User: The target is a CoA-binding domain-containing protein.

Target sequence: MILADLGERRALLARSTSIAMVGASNDPLRPSYTVFSFLRTAGAFTVTPINPKLEEIDGIRAFASLTEYARVHGAPDIVDVFRNPASVLPIVDESIAIGARAIWFQYGVINDEAIERADAAGLDVVVDRCIKVEIARFTGGLATAGLNSGIISSRRTGVR

Starting binder: NEIEKRVEEILKSEGNTEEPVTLEEAILILKKAKERKLSIIVEAPAYDENGKRLGTMAIQYNAKKNSFEVIPVFSEETKKKILEILN

Backbone model:
Amino acid sequence: MILADLGERRALLARSTSIAMVGASNDPLRPSYTVFSFLRTAGAFTVTPINPKLEEIDGIRAFASLTEYARVHGAPDIVDVFRNPASVLPIVDESIAIGARAIWFQYGVINDEAIERADAAGLDVVVDRCIKVEIARFTGGLATAGLNSGIISSRRTGVR
Amino acid sequence: NEIEKRVEEILKSEGNTEEPVTLEEAILILKKAKERKLSIIVEAPAYDENGKRLGTMAIQYNAKKNSFEVIPVFSEETKKKILEILN
């Protein structure tokens, strides 16, 4: 189902633990690294990078593909996608094949064919949203602009 | 006016909106957040020079650093224009 409403996306995040991040990067200037670092330090998620060019990011083992990831970890709750929109159809096909529950296309990752295919296969689909921003808004907001709050489910002050 | 009222509602909700705001709204929210030393993230659409929507960007004000950031950067020119308006 395409999760167009904030409440639907919030519910997905509340029931999810495992995130396989396709297009994860070890370059601190890339948005995928910022989101990876946020998810890893938030404590509520197990985030695993998917990148055929990397063996690890910050000591976390990377997998070359979602297929290789699934051989070790099984189906992820969320496949988080930082890829060129023209290149996402194979990622959708792999996500379906490994039994992922949801696919999350990050900012600007918009491919109508990929969206339709994932939805038709029964995946929950999020389009053109940042998983970090969604989490930050409803768990303590501004843990302050991606600064480490230490608690993702808290509405505490956003002290780093 | 109606834009200013919506901006105040969004500031009271600490930026919790169901959808991205307009770029005009985002600029007003971020300017007021800076005045109030309130850290906030606002989502707004990004467009190319022909008016084609590229996707959503987040614009962040960090009160501790007194700085703005745009993520992702679809265009360095667009980023520079937004930051000039905000500073």

Expert: All structures and changes in binding here are computed predictions, not lab measurements.

User: What does R53K/N62D do to the binder?

Expert: The design ranks about the same, so the starting binder remains the baseline. Lysine at loop position 53 keeps the positive charge and the salt bridge to target D128. On strand 2, N62 only grazes target L147, and D62 has no lasting contact. The binder shifts, but apparently loses little.

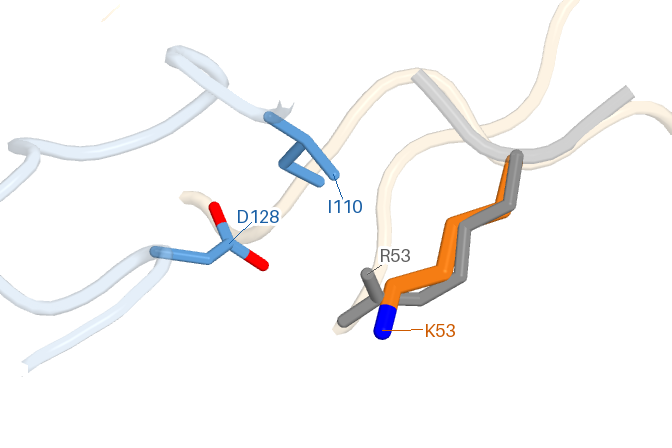
R53K near target I110 and D128, with the old side chain gray, the new one orange and target residues blue. These views use one predicted model apiece and draw its polar contacts as dashes; the discussion ignores those that don't recur across predictions.

User: How about G15I/I41W?

Expert: This pair is predicted to diminish binding. On strand 1, I41 rests against target L142 and A145, whereas W41 meets target I152 in a shifted pose, perhaps because its ring is too bulky for the original spot. Loop residue 15 gains only a glancing contact with target G150.

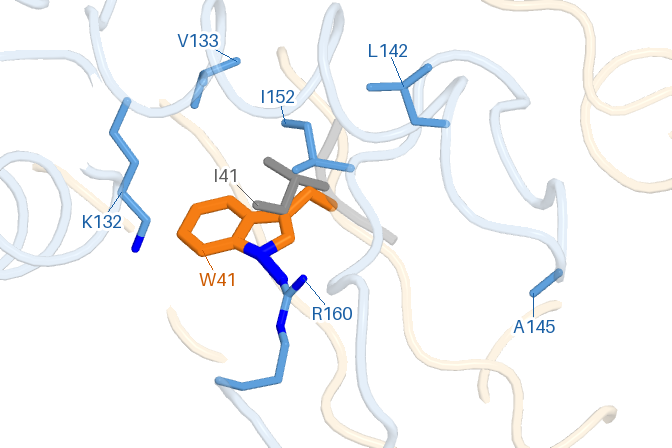
I41W with target L142, A145 and I152.

User: What happens with E18L/I40F/I41L?

Expert: It ranks better and becomes the baseline. As the pose shifts, residue 41 trades target L142 and A145 for packing against V133 and a backbone hydrogen bond to R137. Loop residue 18 leaves target L6, and residue 40 on strand 1 has no steady contact before or after. Leucine's shape may suit position 41, but its effect cannot be separated from the other edits.

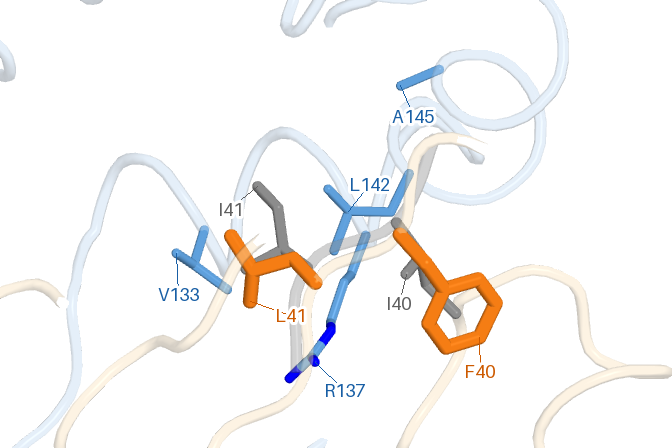
I41L and I40F with target V133, R137, L142 and A145.

User: And G15L/T56M?

Expert: These edits are computed to be unfavorable. On strand 2, M56 keeps threonine's packing against target Y107 and its backbone hydrogen bond to target D128, but lacks the hydroxyl that also bonds to D128. L15 loses the backbone hydrogen bond that G15 now makes to target R137. Either loss could matter.

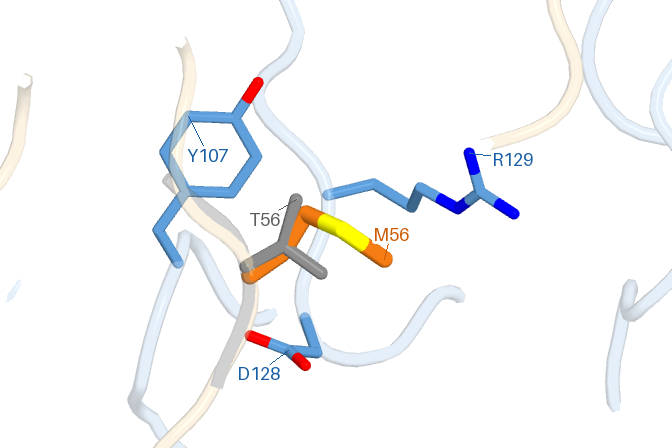
T56M with target Y107, D128 and R129.

User: How does N16D/L41I fare?

Expert: It ranks worse than the baseline. Restoring I41 exchanges the contacts with target V133 and R137 for packing against T144. In the loop, N16 brushes target R10, R137 and G140, while D16 only brushes L6. This fits a preference for leucine at 41, though the added charge may contribute.

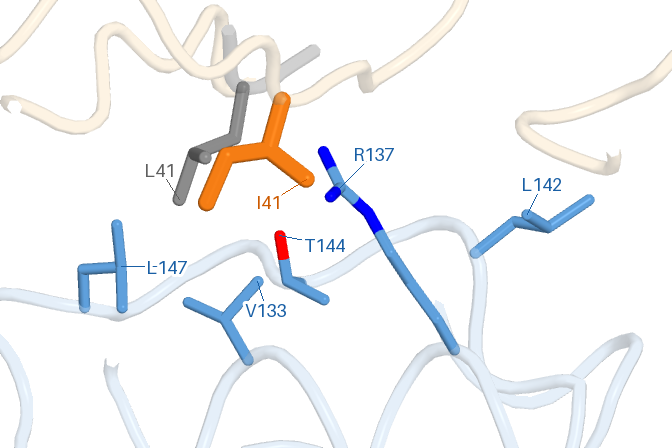
L41I with target V133, R137 and T144.

User: What about S13R/I71M?

Expert: The pair is predicted to boost binding, and both edits join the baseline. On strand 3, I71 hardly reaches target Y107, but the longer, flexible M71 nestles against target P31, Y107, C130 and L147. With the shift in pose, binder N16 and L41 gain packing against target L142, and binder A58 against target L147. Loop residue 13 has no steady contact in either form, so methionine is the likelier cause.

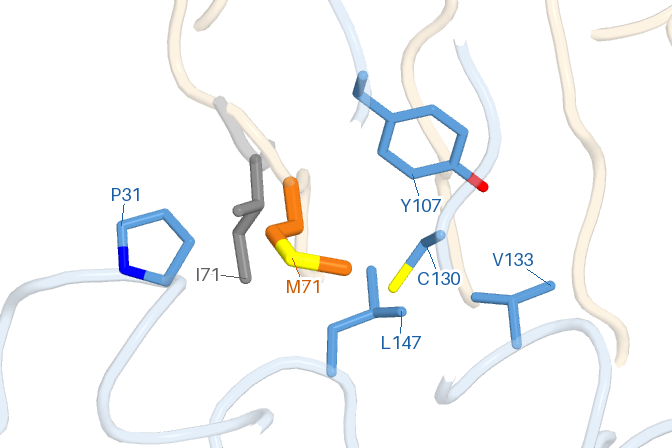
I71M with target P31, Y107, C130 and L147.

User: What comes of E14I/K37W/L41V?

Expert: This design ranks far worse. L41 spans target L142 and L147, while the shorter valine reaches only L142. Binder Q60 and E69 also lose their hydrogen bonds to the backbone of target L142 and L147, respectively, suggesting a looser hold on that loop. In the binder's loops, I14 gains a faint contact with target L147, and W37 loses one with target G158.

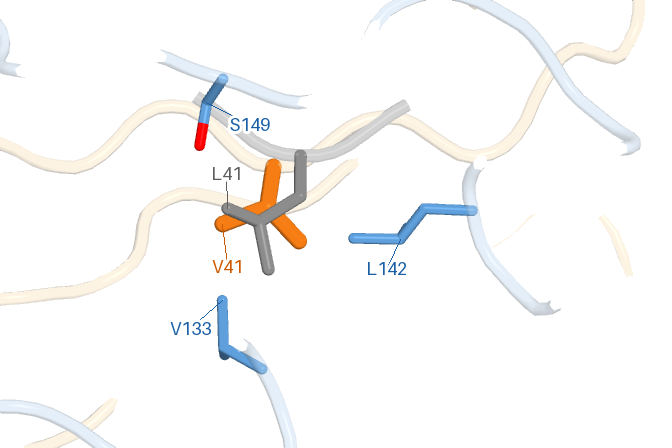
L41V with target V133, L142 and S149, the old binder laid onto the new pose.

User: And N16D/P20D/E69N?

Expert: The combination is computed to be unfavorable. On strand 3, E69 hydrogen-bonds to target N148 and the L147 backbone; the shorter, neutral N69 makes no lasting contact. D16 still touches target R137 but loses the hydrogen bond, and binder Q60 loses its bonds to target L142 and A143. Loop residue 20 swaps packing for a salt bridge with target R129, which apparently does not compensate.

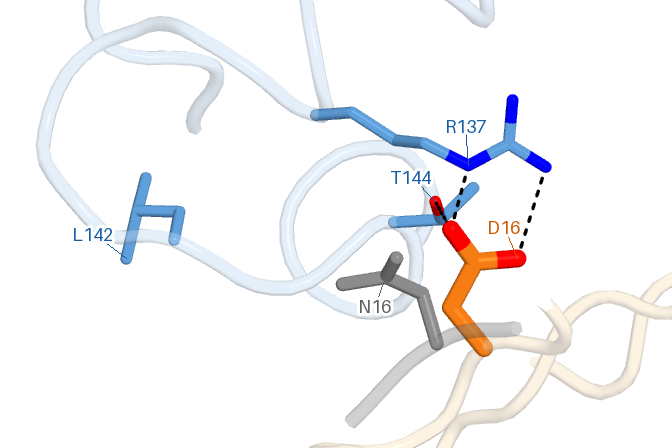
N16D with target R137, L142 and T144.

User: What does N16D/M71I do?

Expert: It is predicted to diminish binding. Of methionine's target partners, I71 retains only P31, plausibly because its branched side chain has less reach. D16 lets go of target R137 and L142. Hydrogen bonds also disappear between binder T17 and target R137, and between binder Q60 and target L142 and A143.

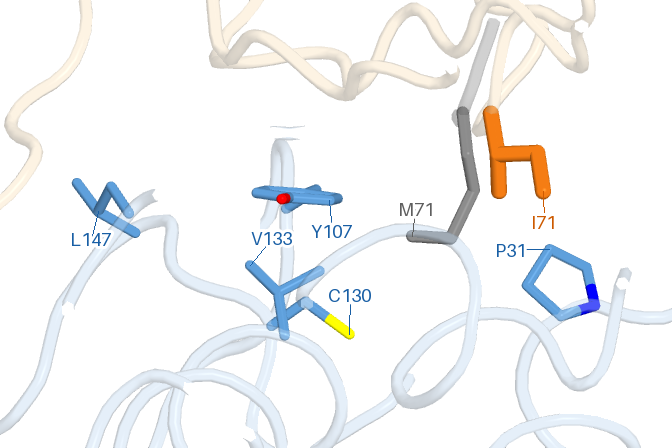
M71I with target P31, Y107, C130 and L147.

User: How about A58I/E69T?

Expert: It ranks far worse. The binder cannot be placed reliably, so its new contacts are unknown. In the baseline, A58 on strand 2 sits against target Y107 and L147, where isoleucine may be too large. Threonine may also be too short to replace E69's bonds to target L147 and N148.

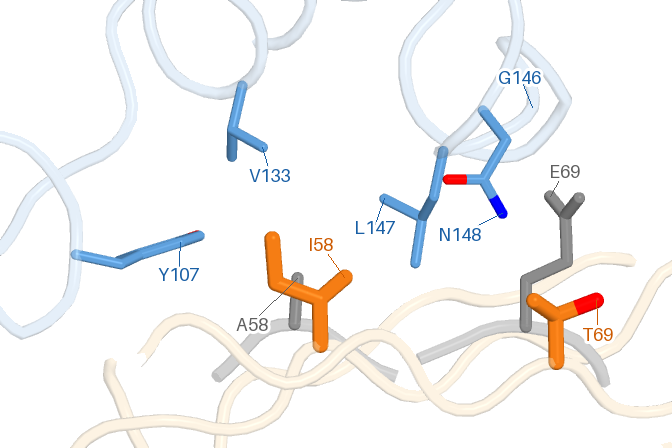
E69T and A58I laid onto the baseline pose, with target Y107, L147 and N148.

User: What happens with L38Q/E43Y/M71I?

Expert: These edits are computed to be strongly unfavorable. On strand 1, E43 hydrogen-bonds to target Y107 and forms a salt bridge with target R137. Y43 does neither, lying against target P31 and Y107 in a different pose. I71 has no steady contact, and loop residue 38 loses its light touch on target G158. Both the lost charge and the lost packing may contribute.

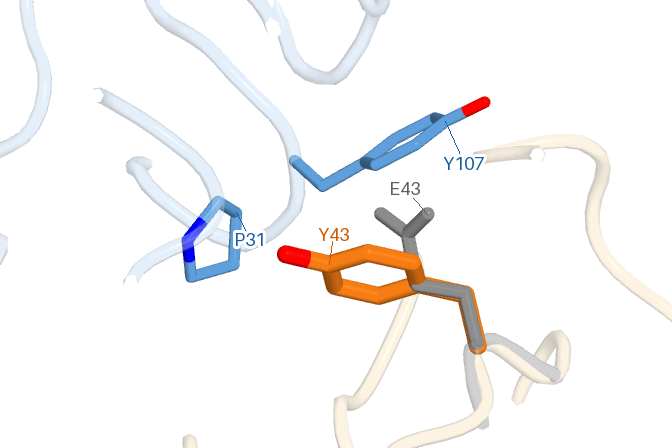
E43Y with target P31 and Y107, the old binder laid onto the new pose.

User: And L18F/F40W/F74L?

Expert: Binding is predicted to diminish sharply. In the current baseline, L18 leans on target R137 and loop residue F74 covers target G108. The pose changes, with F18 merely skimming target L6 and L74 losing contact. Residue 40 grazes target A143 either way. A flat ring at 74 may fit against glycine better than leucine does.

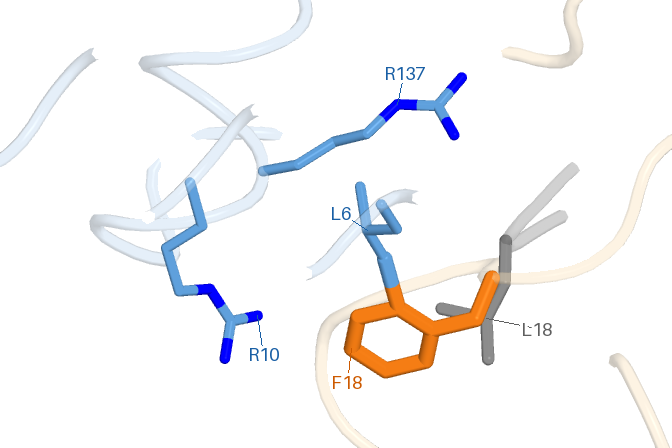
L18F with target L6, R10 and R137.

User: How does L18E/M71I compare?

Expert: It ranks worse. E18 stays against target R137 and adds salt bridges to target R9 and R129, but the binder sits differently and I71 reaches only target P31. The new charge pairs seem unable to make up for methionine's nonpolar packing.

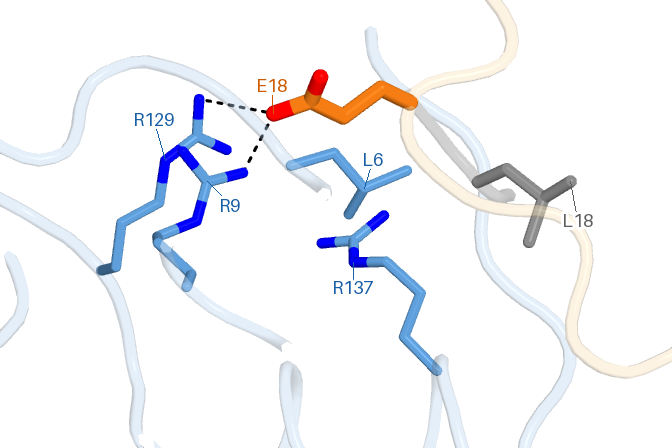
L18E with target R9, R129 and R137, the old binder laid onto the new pose.

User: What about R13D/G55Y/E69H?

Expert: This set is computed to be highly unfavorable. H69 loses glutamate's bonds to target L147 and N148, and binder N16, A58 and Q60 lose contacts with the same target loop. On strand 2, G55 lightly touches target G108, I110 and D128; Y55 presses against G108, and its bulk may help displace the binder. Residue 13 still has no steady contact, while binder R53 ends up near the like charge of target R129.

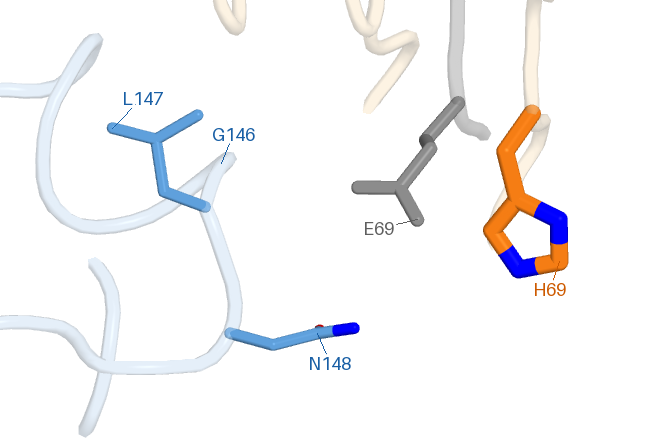
E69H with target G146, L147 and N148.

User: What comes of L41M/M71Q/F74E?

Expert: The design ranks far worse than the baseline. Q71 retains only target L147, E74 leaves target G108, and M41 keeps target L142 but trades L147 for V133. Glutamine is about as long as methionine, which suggests that position 71 needs nonpolar character as well as reach, though the other edits cloud the comparison.

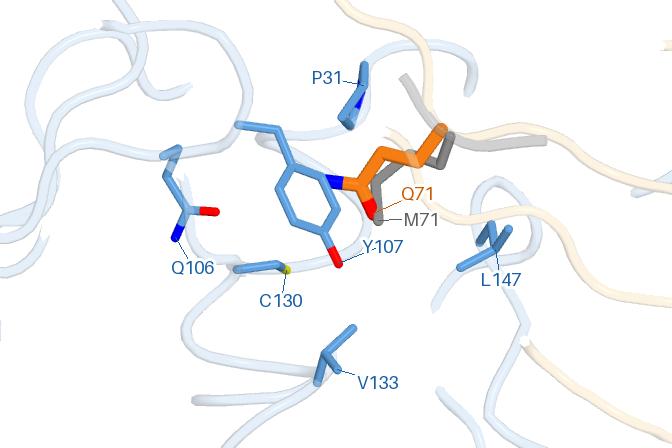
M71Q with target P31, Y107, C130 and L147.

User: And G15K/R36M?

Expert: They are predicted to diminish binding. K15 loses glycine's slight contact with target A143, and residue 36 on helix 2 has no steady contact in either form. The pose is different, and these contacts do not explain the result.

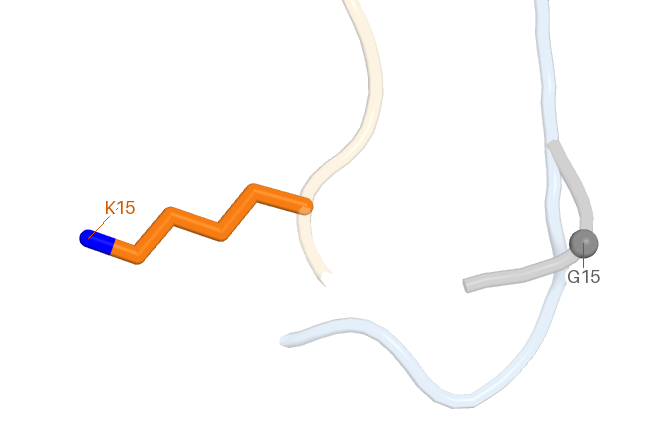
G15K, the old binder laid onto the new pose, with no target residue close enough to draw.

User: What does L18Q/L38G/E43V do?

Expert: It ranks far worse, with no trustworthy pose from which to read new contacts. Valine cannot reproduce E43's hydrogen bond to target Y107 or its salt bridge to target R137, a plausible cause. Replacing L18, which rests on that arginine, and L38, near target G158, may add to the effect.

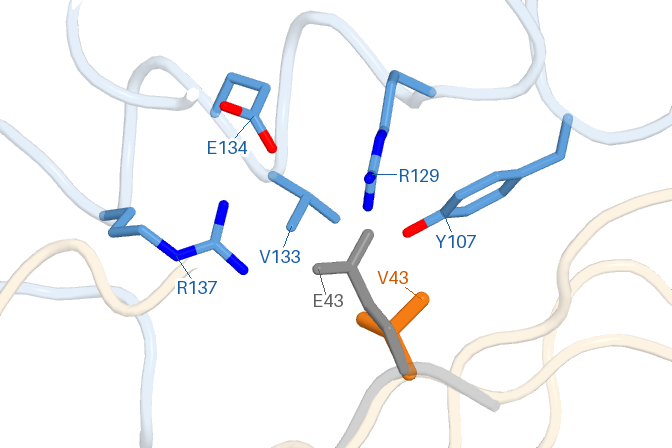
E43V laid onto the baseline pose, with target Y107, E134 and R137.

User: Which design comes out on top, and what does this target want from a binder?

Expert: The best design carries S13R/E18L/I40F/I41L/I71M. It ranks better than the start, and its interface is predicted with confidence.

Final sequence: NEIEKRVEEILKREGNTLEPVTLEEAILILKKAKERKLSFLVEAPAYDENGKRLGTMAIQYNAKKNSFEVMPVFSEETKKKILEILN

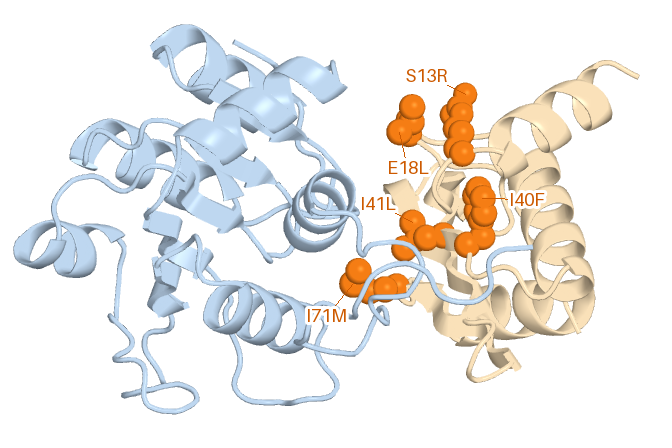
The whole final complex, with the target pale blue, the binder pale orange and side chains that differ from the start as orange spheres.

Because edits always come in groups, the preferences at single positions are inferences. The predictions favor nonpolar side chains of the right shape on the binder's strands: methionine at 71 against target P31, Y107, C130 and L147, leucine at 41 across target L142 and L147, and a small alanine at 58. Beside these, they favor keeping F74 against target G108.

They also favor keeping the surrounding polar contacts. Binder E43 pairs with target Y107 and R137, N16 with target R137, and the T56 hydroxyl and a positive residue at 53 with target D128. Binder Q60 and E69 hydrogen-bond to the target loop running from L142 to N148.

The edits to avoid are those found in lower-ranking designs: isoleucine or glutamine at 71, departures from leucine at 41, replacement of E43 or E69, aspartate at 16, and added bulk at 15, 55, 56 or 58. New salt bridges from positions 18 or 20 are not predicted to rescue a design that gives up the contacts of M71 or E69.